Scientist: What surface does this antibody Fv cover on the bacterial Cys-tRNA(Pro)/Cys-tRNA(Cys) deacylase?

The target: MVGRETRRYNASMSKSKHVSETPATQFLRRHKVEFGEHPYDYVDHGGTEESARQLGVDEHRVIKTLVMEDEHAKPLIVLMHGDRTVSTKNLARQTGAKRIEPCKPEVANRHSGFLVGGTSPFGTRKAMPVYVESSILDLDVIYLNGGRRGYLVSIDPKLLTGLLNAKSVQCASVD

The starting antibody: VH: EVQLVQSGAEVKKPGESLKISCKGSGYTFSNFVIGWVRQMPGKGLEWMGIIDPRDSDTRYSPSFQGQVTISADKSISTAYLQWSSLKASDTAMYYCARVNPFFGNFYFWGQGTLVTVSS VL: DIQMTQSPSSLSASVGDRVTITCRASQSIKKKLNWYQQKPGKAPKLLIYAASVRQSGVPSRFSGSGSGTDFTLTISSLQPEDFATYYCQQGYGDPWTFGQGTKVEVK

In silico complex, binder last:
């Protein structure tokens, strides 16, 4: 679904229609964040490569929201470029965990309150520590899942530290 | 792969009607806004309007309001630009493009349709 | 309507030159400024959006800057394929409007 009106920047060209809010968009609106809405055709296992292709944007700017757990099964979120992987070894070192591994999809859904493929760091069911790959903060626009499959939001990444208390880490790996 | 394929060049006389097309493939057509851009011979680019194919919500530039009709048929993944009575001043290249309404840009373009209107 | 004025209207340059094109809006458009490249007989191609963000697949020699009313497109080292006409376009106000274009020609 497209056509979400933004207040000051695009009101005349984007007509507001009633569109189901997600916990993520509700969070962003409550914090008065300017964000863009970017629907696309969800494809199972398509990942950020597919959403980037459909939207005509650089996959490096499409950010994965990964729900992970430490050695005590305590959940955390890692924000990572779509075209990079997470070095769990480097992440564990920087967070003080003995090990960190991805959550299984069902576990990730339970912690975040979203379905995998639509997981957003905004408006999660449970509060979780958020870690952001430091090079993401150097971008001027990023795209994140907006809380449902087939729906990205775009924001200024510099807002992440204030909105989510996100901690900067260096855990990107080229696979 | 995503494609926007426009109908072929047209040679018309003043007063004739015309409907040119823009067919999207490789994606779900109704999920993306389509815009039309005019380029008169030797001139720059002019925004004509946009359409959301899902509900046919359409917005025209004031310069083109009442001069053309923008429409879409999502069942065949096609957007249209239409004149009821062509003028010689309608001679131009016409582009369709996918639009991002938030950034207000044209990020994926069709190949263009040349329309020539002359006596 | 928001008027977009490009400068210069044309320029001559050699391969390897640094090329700078400016675009001024008649009122603030924040960062809703887009740049396009168009070669003869071809459709325009989006280069830069949001004033400074390169579109996917655009070479790093292209960069954009600015906010408010004054914007710049820079080609750090002109290549043979960069001889073209460049347009700025604001996506902030209704109607969206283009600059008149800047033709970059071989010297």
């Amino acid at each position: 679904m497209v056509g979400r009106e933004t207040r000051r920047y695009n009101a005349s060209m984007s007509k507001s229609k009633h569109v189901s809010e997600t916990p993520a968009t509700q969070f962003l609106r409550r914090h008065k964040v300017e964000f863009g809405e970017h629907p696309y055709d969800y494809v199972d296992h398509g990942g950020t490569e597919e959403s980037a292709r459909q939207l005509g944007v650089d996959e490096h700017r499409v950010i994965k929201t990964l729900v992970m757990e430490d050695e005590h099964a305590k959940p955390l979120i890692v924000l990572m470029h779509g075209d990079r992987t997470v070095s769990t070894k480097n992440l564990a070192r920087q967070t003080g965990a003995k090990r960190i591994e991805p959550c299984k999809p069902e576990v990730a859904n339970r912690h975040s309150g979203f379905l995998v493929g639509g997981t957003s760091p905004f408006g999660t069911r449970k509060a979780m520590p958020v870690y952001v790959e430091s090079s993401i903060l150097d971008l001027d626009v990023i795209y994140l899942n907006g809380g449902r499959r087939g729906y990205l939001v775009s924001i200024d990444p510099k807002l992440l530290t204030g909105l989510l208390n996100a901690k900067s880490v260096q855990c990107a790996s080229v696979d | 792969e995503v494609q926007l394929v426009q109908s072929g060049a047209e040679v018309k006389k003043p007063g004739e009607s015309l409907k040119i097309s823009c067919k999207g493939s490789g994606y779900t057509f109704s999920n993306f806004v389509i815009g039309w851009v005019r380029q008169m011979p030797g001139k720059g680019l002019e925004w004509m309007g946009i359409i959301d194919p899902r509900d046919s919500d359409t917005r025209y530039s004031p310069s083109f309001q009442g001069q053309v009709t923008i429409s879409a048929d999502k069942s065949i993944s096609t957007a249209y630009l239409q004149w009821s009575s062509l003028k010689a001043s309608d001679t131009a290249m016409y582009y369709c493009a996918r639009v991002n309404p938030f950034f207000g840009n044209f990020y994926f373009w069709g190949q263009g349709t040349l329309v020539t209107v002359s006596s | 309507d928001i008027q977009m004025t490009q400068s210069p209207s044309s320029l001559s340059a050699s391969v390897g030159d640094r090329v700078t094109i400016t675009c001024r809006a008649s009122q603030s458009i924040k960062k809703k400024l887009n740049w396009y490249q168009q070669k003869p007989g071809k459709a325009p191609k989006l280069l830069i959006y949001a004033a400074s963000v390169r579109q996917s697949g655009v070479p790093s020699r292209f960069s954009g800057s600015g906010s408010g009313t004054d914007f710049t497109l820079t080609i750090s080292s002109l290549q043979p394929e960069d001889f073209a006409t460049y347009y700025c376009q604001q996506g902030y106000g209704d109607p969206w409007t283009f600059g008149q274009g800047t033709k970059v020609e071989v010297k």

Colleague: It covers a patch of strands, loops and helix, mixing charged and nonpolar side chains. All structures and binding effects here come from computation rather than measurement. Numbering is sequential along each chain, not by an antibody scheme.

Scientist: Heavy Phe103 rests against target His38 and Tyr143, and light Tyr49 hydrogen-bonds to that same tyrosine. What is the net effect of leucine in place of Phe103 and valine in place of Tyr49?

Colleague: A large predicted loss in binding, so the starting design remains the current lead. No reliable pose emerges. Removing both rings probably strips support from around target Tyr143.

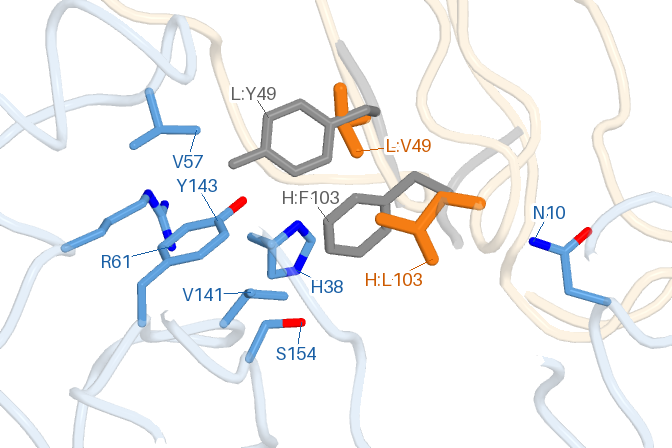
Leucine in place of heavy Phe103 and valine in place of light Tyr49, overlaid on the earlier pose near target His38 and Tyr143, with old side chains gray, new ones orange and target residues blue. Dashes in these pictures mark polar contacts in a single prediction; the text follows the consensus of the predictions, so the two can differ.

Scientist: Neither heavy Gly26 nor light Pro95 touches the target steadily. True or false: serine in place of Gly26 with alanine in place of Pro95 would favor binding.

Colleague: False; predicted binding is far worse. Contacts don't explain it, though glycine and proline may help shape their loops.

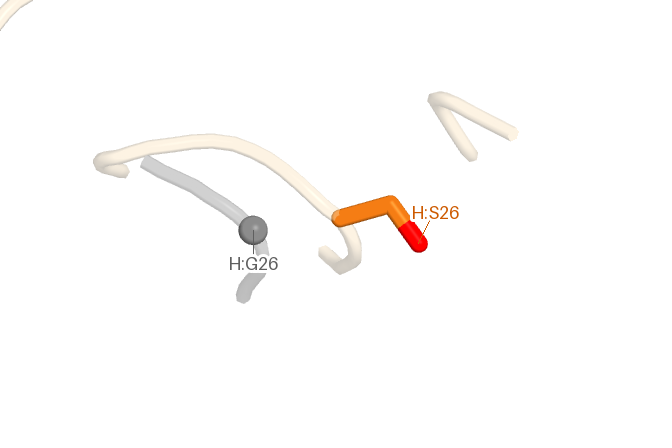
Serine in place of heavy Gly26, with no target residue close enough to draw.

Scientist: Heavy Asn31 hydrogen-bonds to target Asp41, and heavy Arg98 to the backbone of target Gln54. For tighter binding, is a variant with histidine in place of Asn31 and tyrosine in place of Arg98 worth synthesizing?

Colleague: No, it is expected to bind far worse. Its placement is uncertain, but the rings may be unable to reproduce those hydrogen bonds.

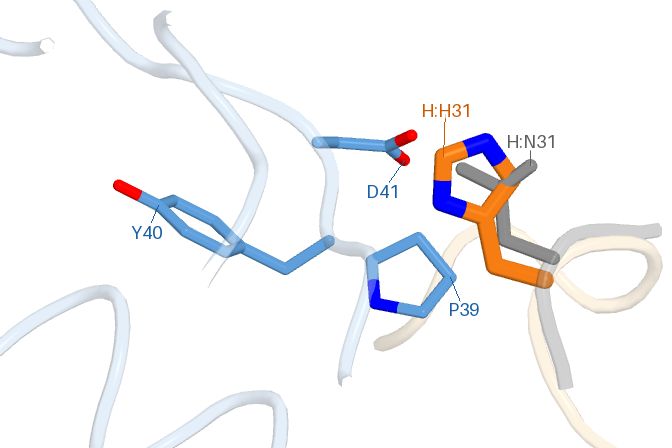
Histidine in place of heavy Asn31, beside target Pro39, Tyr40 and Asp41.

Scientist: Light Ser52 hydrogen-bonds to target Asp140. What is the net effect of arginine in place of Ser52, with isoleucine in place of heavy Arg98, the partner of target Gln54?

Colleague: A predicted net loss. Light Arg52 forms a salt bridge with target Asp140, and heavy Tyr107 takes over the bond to Gln54, but heavy Ile98 has no stable contact. Losing Arg98 may outweigh the gains, although neither mutation is tried alone.

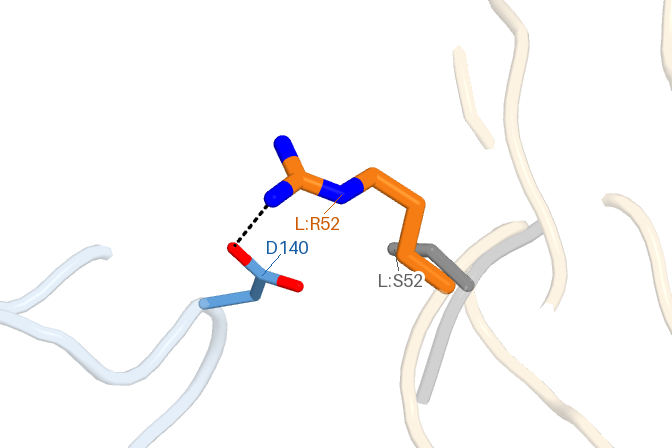
Arginine in place of light Ser52, beside target Asp140.

Scientist: Heavy Phe32 grazes target Pro39, Tyr40, Gln54 and Leu55, while light Tyr92 brushes target Tyr9 and Asn10. True or false: aspartate in place of Phe32 with lysine in place of Tyr92 would favor binding.

Colleague: False; the pair is predicted to disfavor it strongly, with no dependable pose. Even rings with little target contact may support their loops in ways charged side chains cannot.

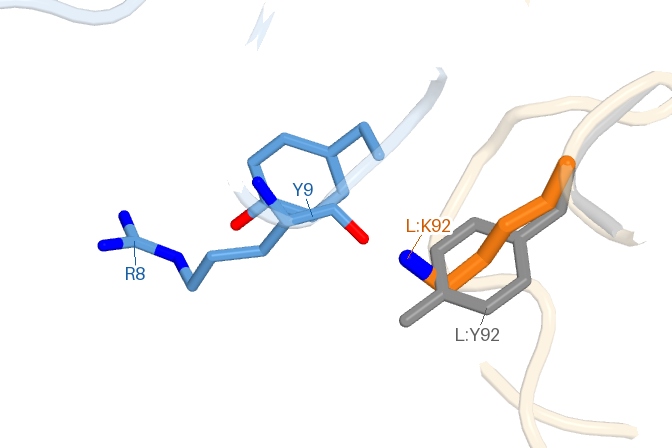
Lysine in place of light Tyr92, overlaid on the earlier pose near target Arg8 and Tyr9.

Scientist: Heavy Arg54 has no lasting target contact, whereas heavy Phe103 lies against target His38 and Tyr143. Is alanine in place of Arg54 with histidine in place of Phe103 worth making?

Colleague: No, modelled binding is far worse, and the arrangement is unresolved. Both replacements of Phe103 accompany large losses, suggesting a preference for a nonpolar aromatic ring, though each comes with another mutation.

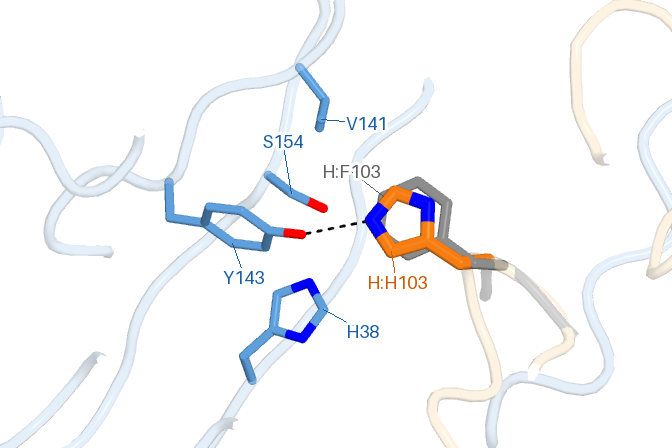
Histidine in place of heavy Phe103, among target His38, Val141, Tyr143 and Ser154.

Scientist: The backbone of heavy Pro101 hydrogen-bonds to target Asn10, and light Val53 nestles against target Arg61 and Val141. What is the net effect of serine in place of Pro101 and isoleucine in place of Val53?

Colleague: A large computed loss, without a trustworthy pose. Serine may loosen heavy CDR3, or isoleucine may crowd the target.

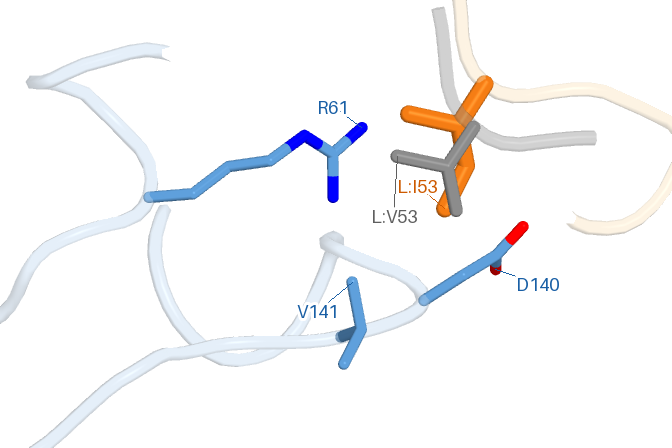
Isoleucine in place of light Val53, near target Arg61, Asp140 and Val141.

Scientist: Heavy Thr28 holds target Asp41 through backbone and side-chain hydrogen bonds. True or false: leucine in place of Thr28 would favor binding, together with leucine in place of light Val53, which meets target Arg61 and Val141.

Colleague: False; expected binding falls sharply. The new contacts are unclear, but leucine lacks threonine's hydroxyl and may be too bulky at light position 53.

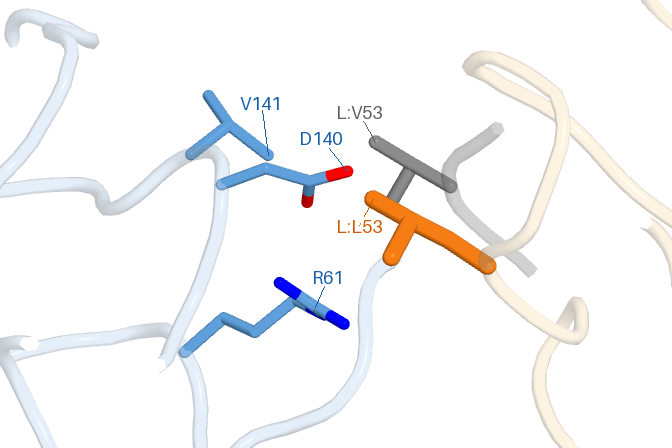
Leucine in place of light Val53, near target Arg61, Asp140 and Val141.

Scientist: Heavy Phe32 only skims the target around Tyr40 and Leu55, and light Asp94 has no consistent partner. Is tyrosine in place of Phe32 with serine in place of Asp94 worth synthesizing?

Colleague: No, it is predicted to bind far worse. No settled pose explains why. Perhaps heavy position 32 dislikes polar groups, which would also fit the aspartate variant.

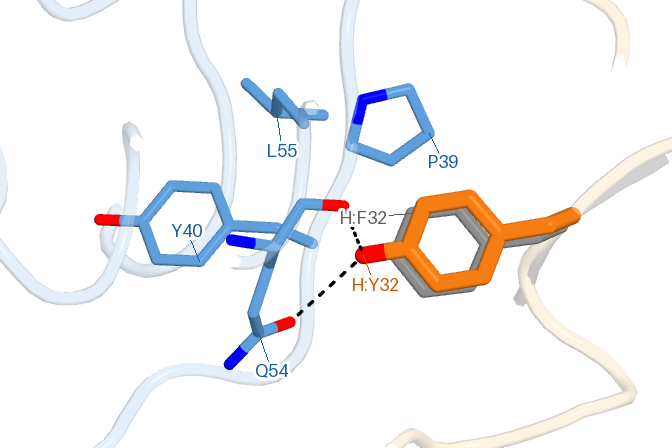
Tyrosine in place of heavy Phe32, near target Pro39, Tyr40, Gln54 and Leu55.

Scientist: Heavy Asn31 bonds to target Asp41, while heavy Val33 makes no regular contact. What is the net effect of aspartate in place of Asn31 and phenylalanine in place of Val33?

Colleague: A large loss in predicted binding, with the geometry in doubt. Aspartate could repel target Asp41, and the added ring may not fit.

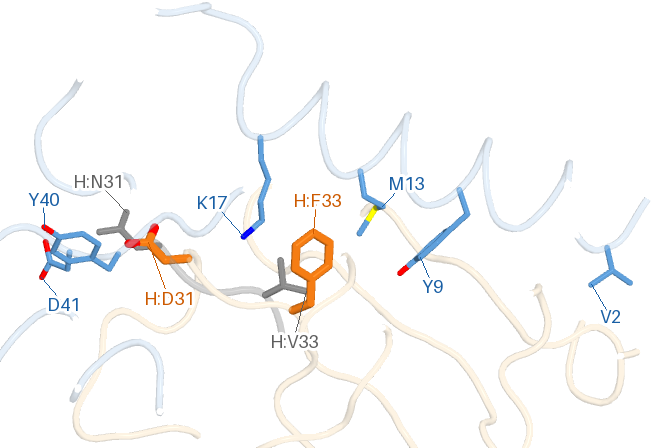
Aspartate in place of heavy Asn31 and phenylalanine in place of heavy Val33, near target Met13, Lys17, Tyr40 and Asp41.

Scientist: Light Val53 touches target Arg61 and Val141; light Gly93 has no firm contact. True or false: tyrosine in place of Val53 with phenylalanine in place of Gly93 would favor binding.

Colleague: False; computed binding is far worse, with no convincing placement. Isoleucine, leucine and tyrosine together suggest limited room at light position 53, though losing glycine could also distort light CDR3.

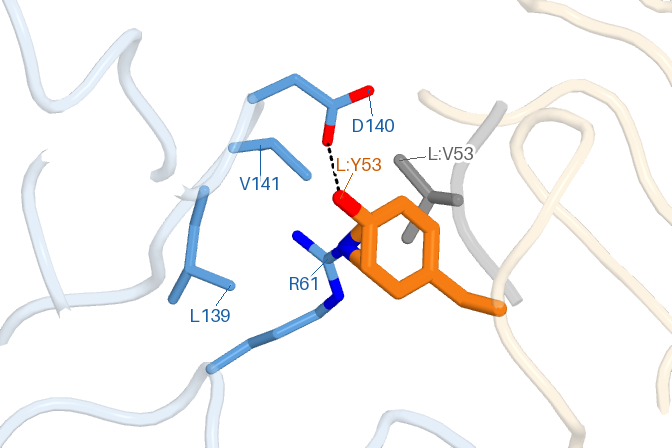
Tyrosine in place of light Val53, near target Arg61, Leu139, Asp140 and Val141.

Scientist: Take alanine in place of light Val53, at that same contact with target Arg61 and Val141, and glutamate in place of heavy Arg54, which has no steady partner. Is that worth making?

Colleague: Yes, likely worth it. Predicted binding improves, and this becomes the current lead. The backbone of light Ala53 hydrogen-bonds to target Asp140, perhaps because a smaller side chain allows a closer approach. Heavy Glu54 has no stable contact, but heavy Asp52 gains a salt bridge to target Lys17, and heavy Phe32 settles against target Leu55. A more negative heavy CDR2 may suit that lysine, so either mutation could contribute.

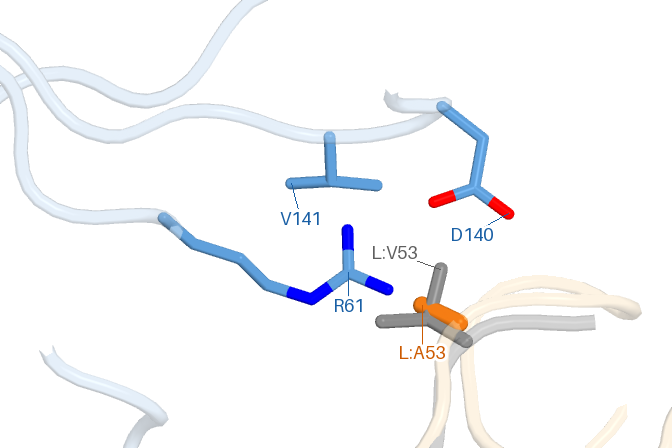
Alanine in place of light Val53, near target Arg61, Asp140 and Val141.

Scientist: In this lead, heavy Asp57 touches target Lys15, and light Asp94 touches target Met13. What is the net effect of glutamate in place of Asp57 and leucine in place of Asp94?

Colleague: Essentially none is predicted, so the current lead stays. The pose shifts: heavy Glu57 meets target Met13 and Ser14 and forms a salt bridge with Lys17, while light Leu94 meets target Ser12. The new contacts seem to be worth about as much as the old.

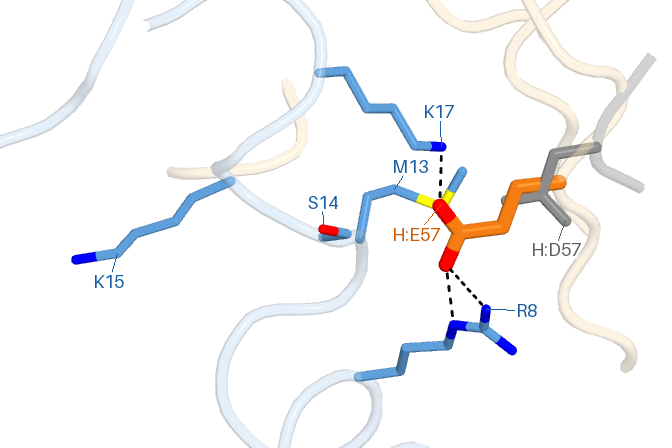
Glutamate in place of heavy Asp57, near target Met13, Ser14, Lys15 and Lys17.

Scientist: Heavy Asn31 still bonds to target Asp41, and light Asp94 still meets target Met13. True or false: lysine in place of Asn31 with leucine in place of Asp94 would favor binding.

Colleague: True, as modelled, and both join the current lead. Heavy Lys31 lies against target Asp41 and makes a backbone hydrogen bond to target Lys17; light Leu94 has no persistent contact. Heavy Phe32 trades target Leu55 for Tyr40, and heavy Phe102 gains target His38. Positive charge near Asp41 plausibly helps, consistent with the losses for aspartate and mostly neutral histidine, but leucine may contribute too.

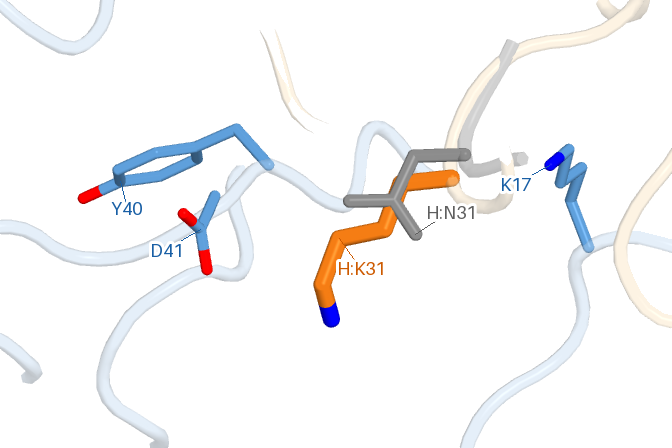
Lysine in place of heavy Asn31, near target Lys17, Tyr40 and Asp41.

Scientist: Heavy Ile50 now contacts target Met13, and heavy Phe103 sits against target His38, Val141 and Tyr143. Is valine in place of Ile50 with leucine in place of Phe103 worth synthesizing?

Colleague: No, it is expected to bind far worse, and no clear pose emerges. Both mutations trim nonpolar surface. This again suggests that the Phe103 ring matters, without isolating it.

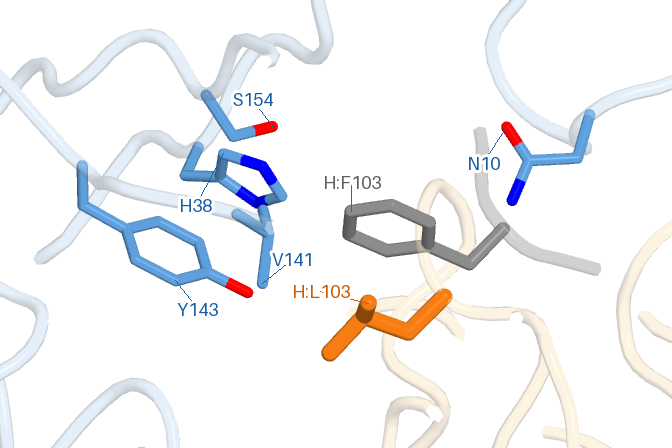
Leucine in place of heavy Phe103, near target His38, Val141 and Tyr143.

Scientist: Heavy Asn100 hydrogen-bonds to target His38, while heavy Phe106 has no sustained contact. What is the net effect of valine in place of Asn100 and threonine in place of Phe106?

Colleague: A predicted net gain, so both are kept. Val100 only brushes target His38, and Thr106 has no steady partner. Elsewhere, heavy Lys31 gains a salt bridge to target Asp41 and a hydrogen bond to the Tyr40 backbone. Heavy Thr28 exchanges packing against Asp41 for a backbone hydrogen bond, and heavy Phe32 loses target Tyr40 and Gln54. Local contacts don't explain the gain; a reshaped heavy CDR3 may seat heavy CDR1 better.

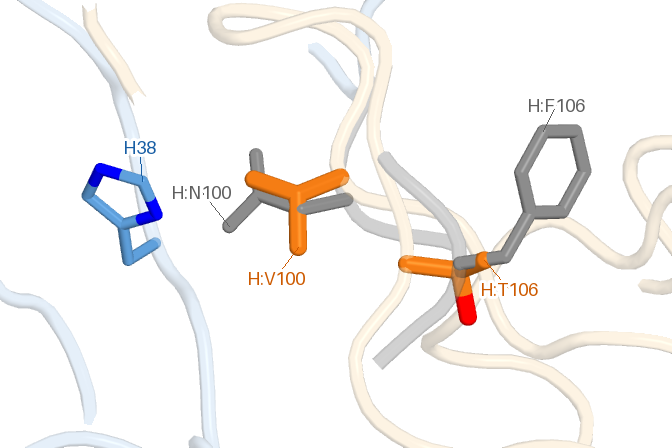
Valine in place of heavy Asn100 and threonine in place of heavy Phe106, with target His38.

Scientist: Which design is best overall?

Colleague: That one, with far better predicted binding than the start. It carries heavy Lys31, Glu54, Val100 and Thr106, plus light Ala53 and Leu94.

Its sequence: VH: EVQLVQSGAEVKKPGESLKISCKGSGYTFSKFVIGWVRQMPGKGLEWMGIIDPEDSDTRYSPSFQGQVTISADKSISTAYLQWSSLKASDTAMYYCARVVPFFGNTYFWGQGTLVTVSS VL: DIQMTQSPSSLSASVGDRVTITCRASQSIKKKLNWYQQKPGKAPKLLIYAASARQSGVPSRFSGSGSGTDFTLTISSLQPEDFATYYCQQGYGLPWTFGQGTKVEVK

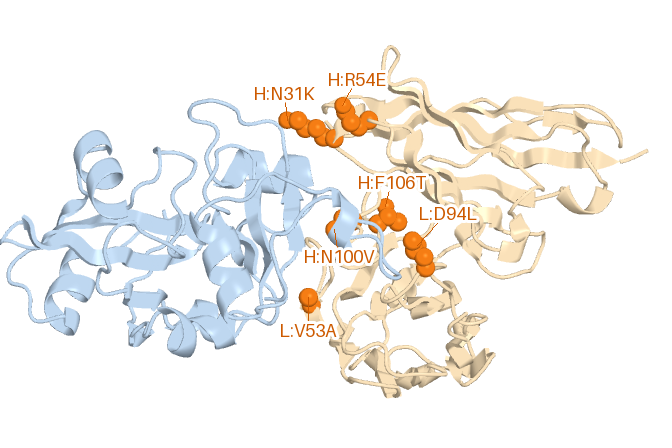
The whole final complex, with the target pale blue, the binder pale orange and side chains that differ from the start as orange spheres.

Scientist: What does this target want from a binder?

Colleague: The predictions favor aromatic packing on its strands: heavy Phe103 against target His38, Val141 and Tyr143, and heavy Phe102 along target Glu34 to Gly36. Around these rings they favor complementary charges, with heavy Lys31 at target Asp41, heavy Asp52 at target Lys17, and light Lys32 at target Glu34.

Polar side chains supply hydrogen bonds: heavy Thr28 to target Asp41, heavy Arg98 to the target Gln54 backbone, and light Tyr49 to target Tyr143. Small residues, light Ser52 and Ala53, appear to suit target Asp140.

The predictions argue against enlarging light position 53, replacing heavy Phe103 or Arg98, making heavy position 31 acidic or 32 polar, and removing the loop glycines and prolines tried here. Because every variant pairs two mutations, each single-position preference remains an inference.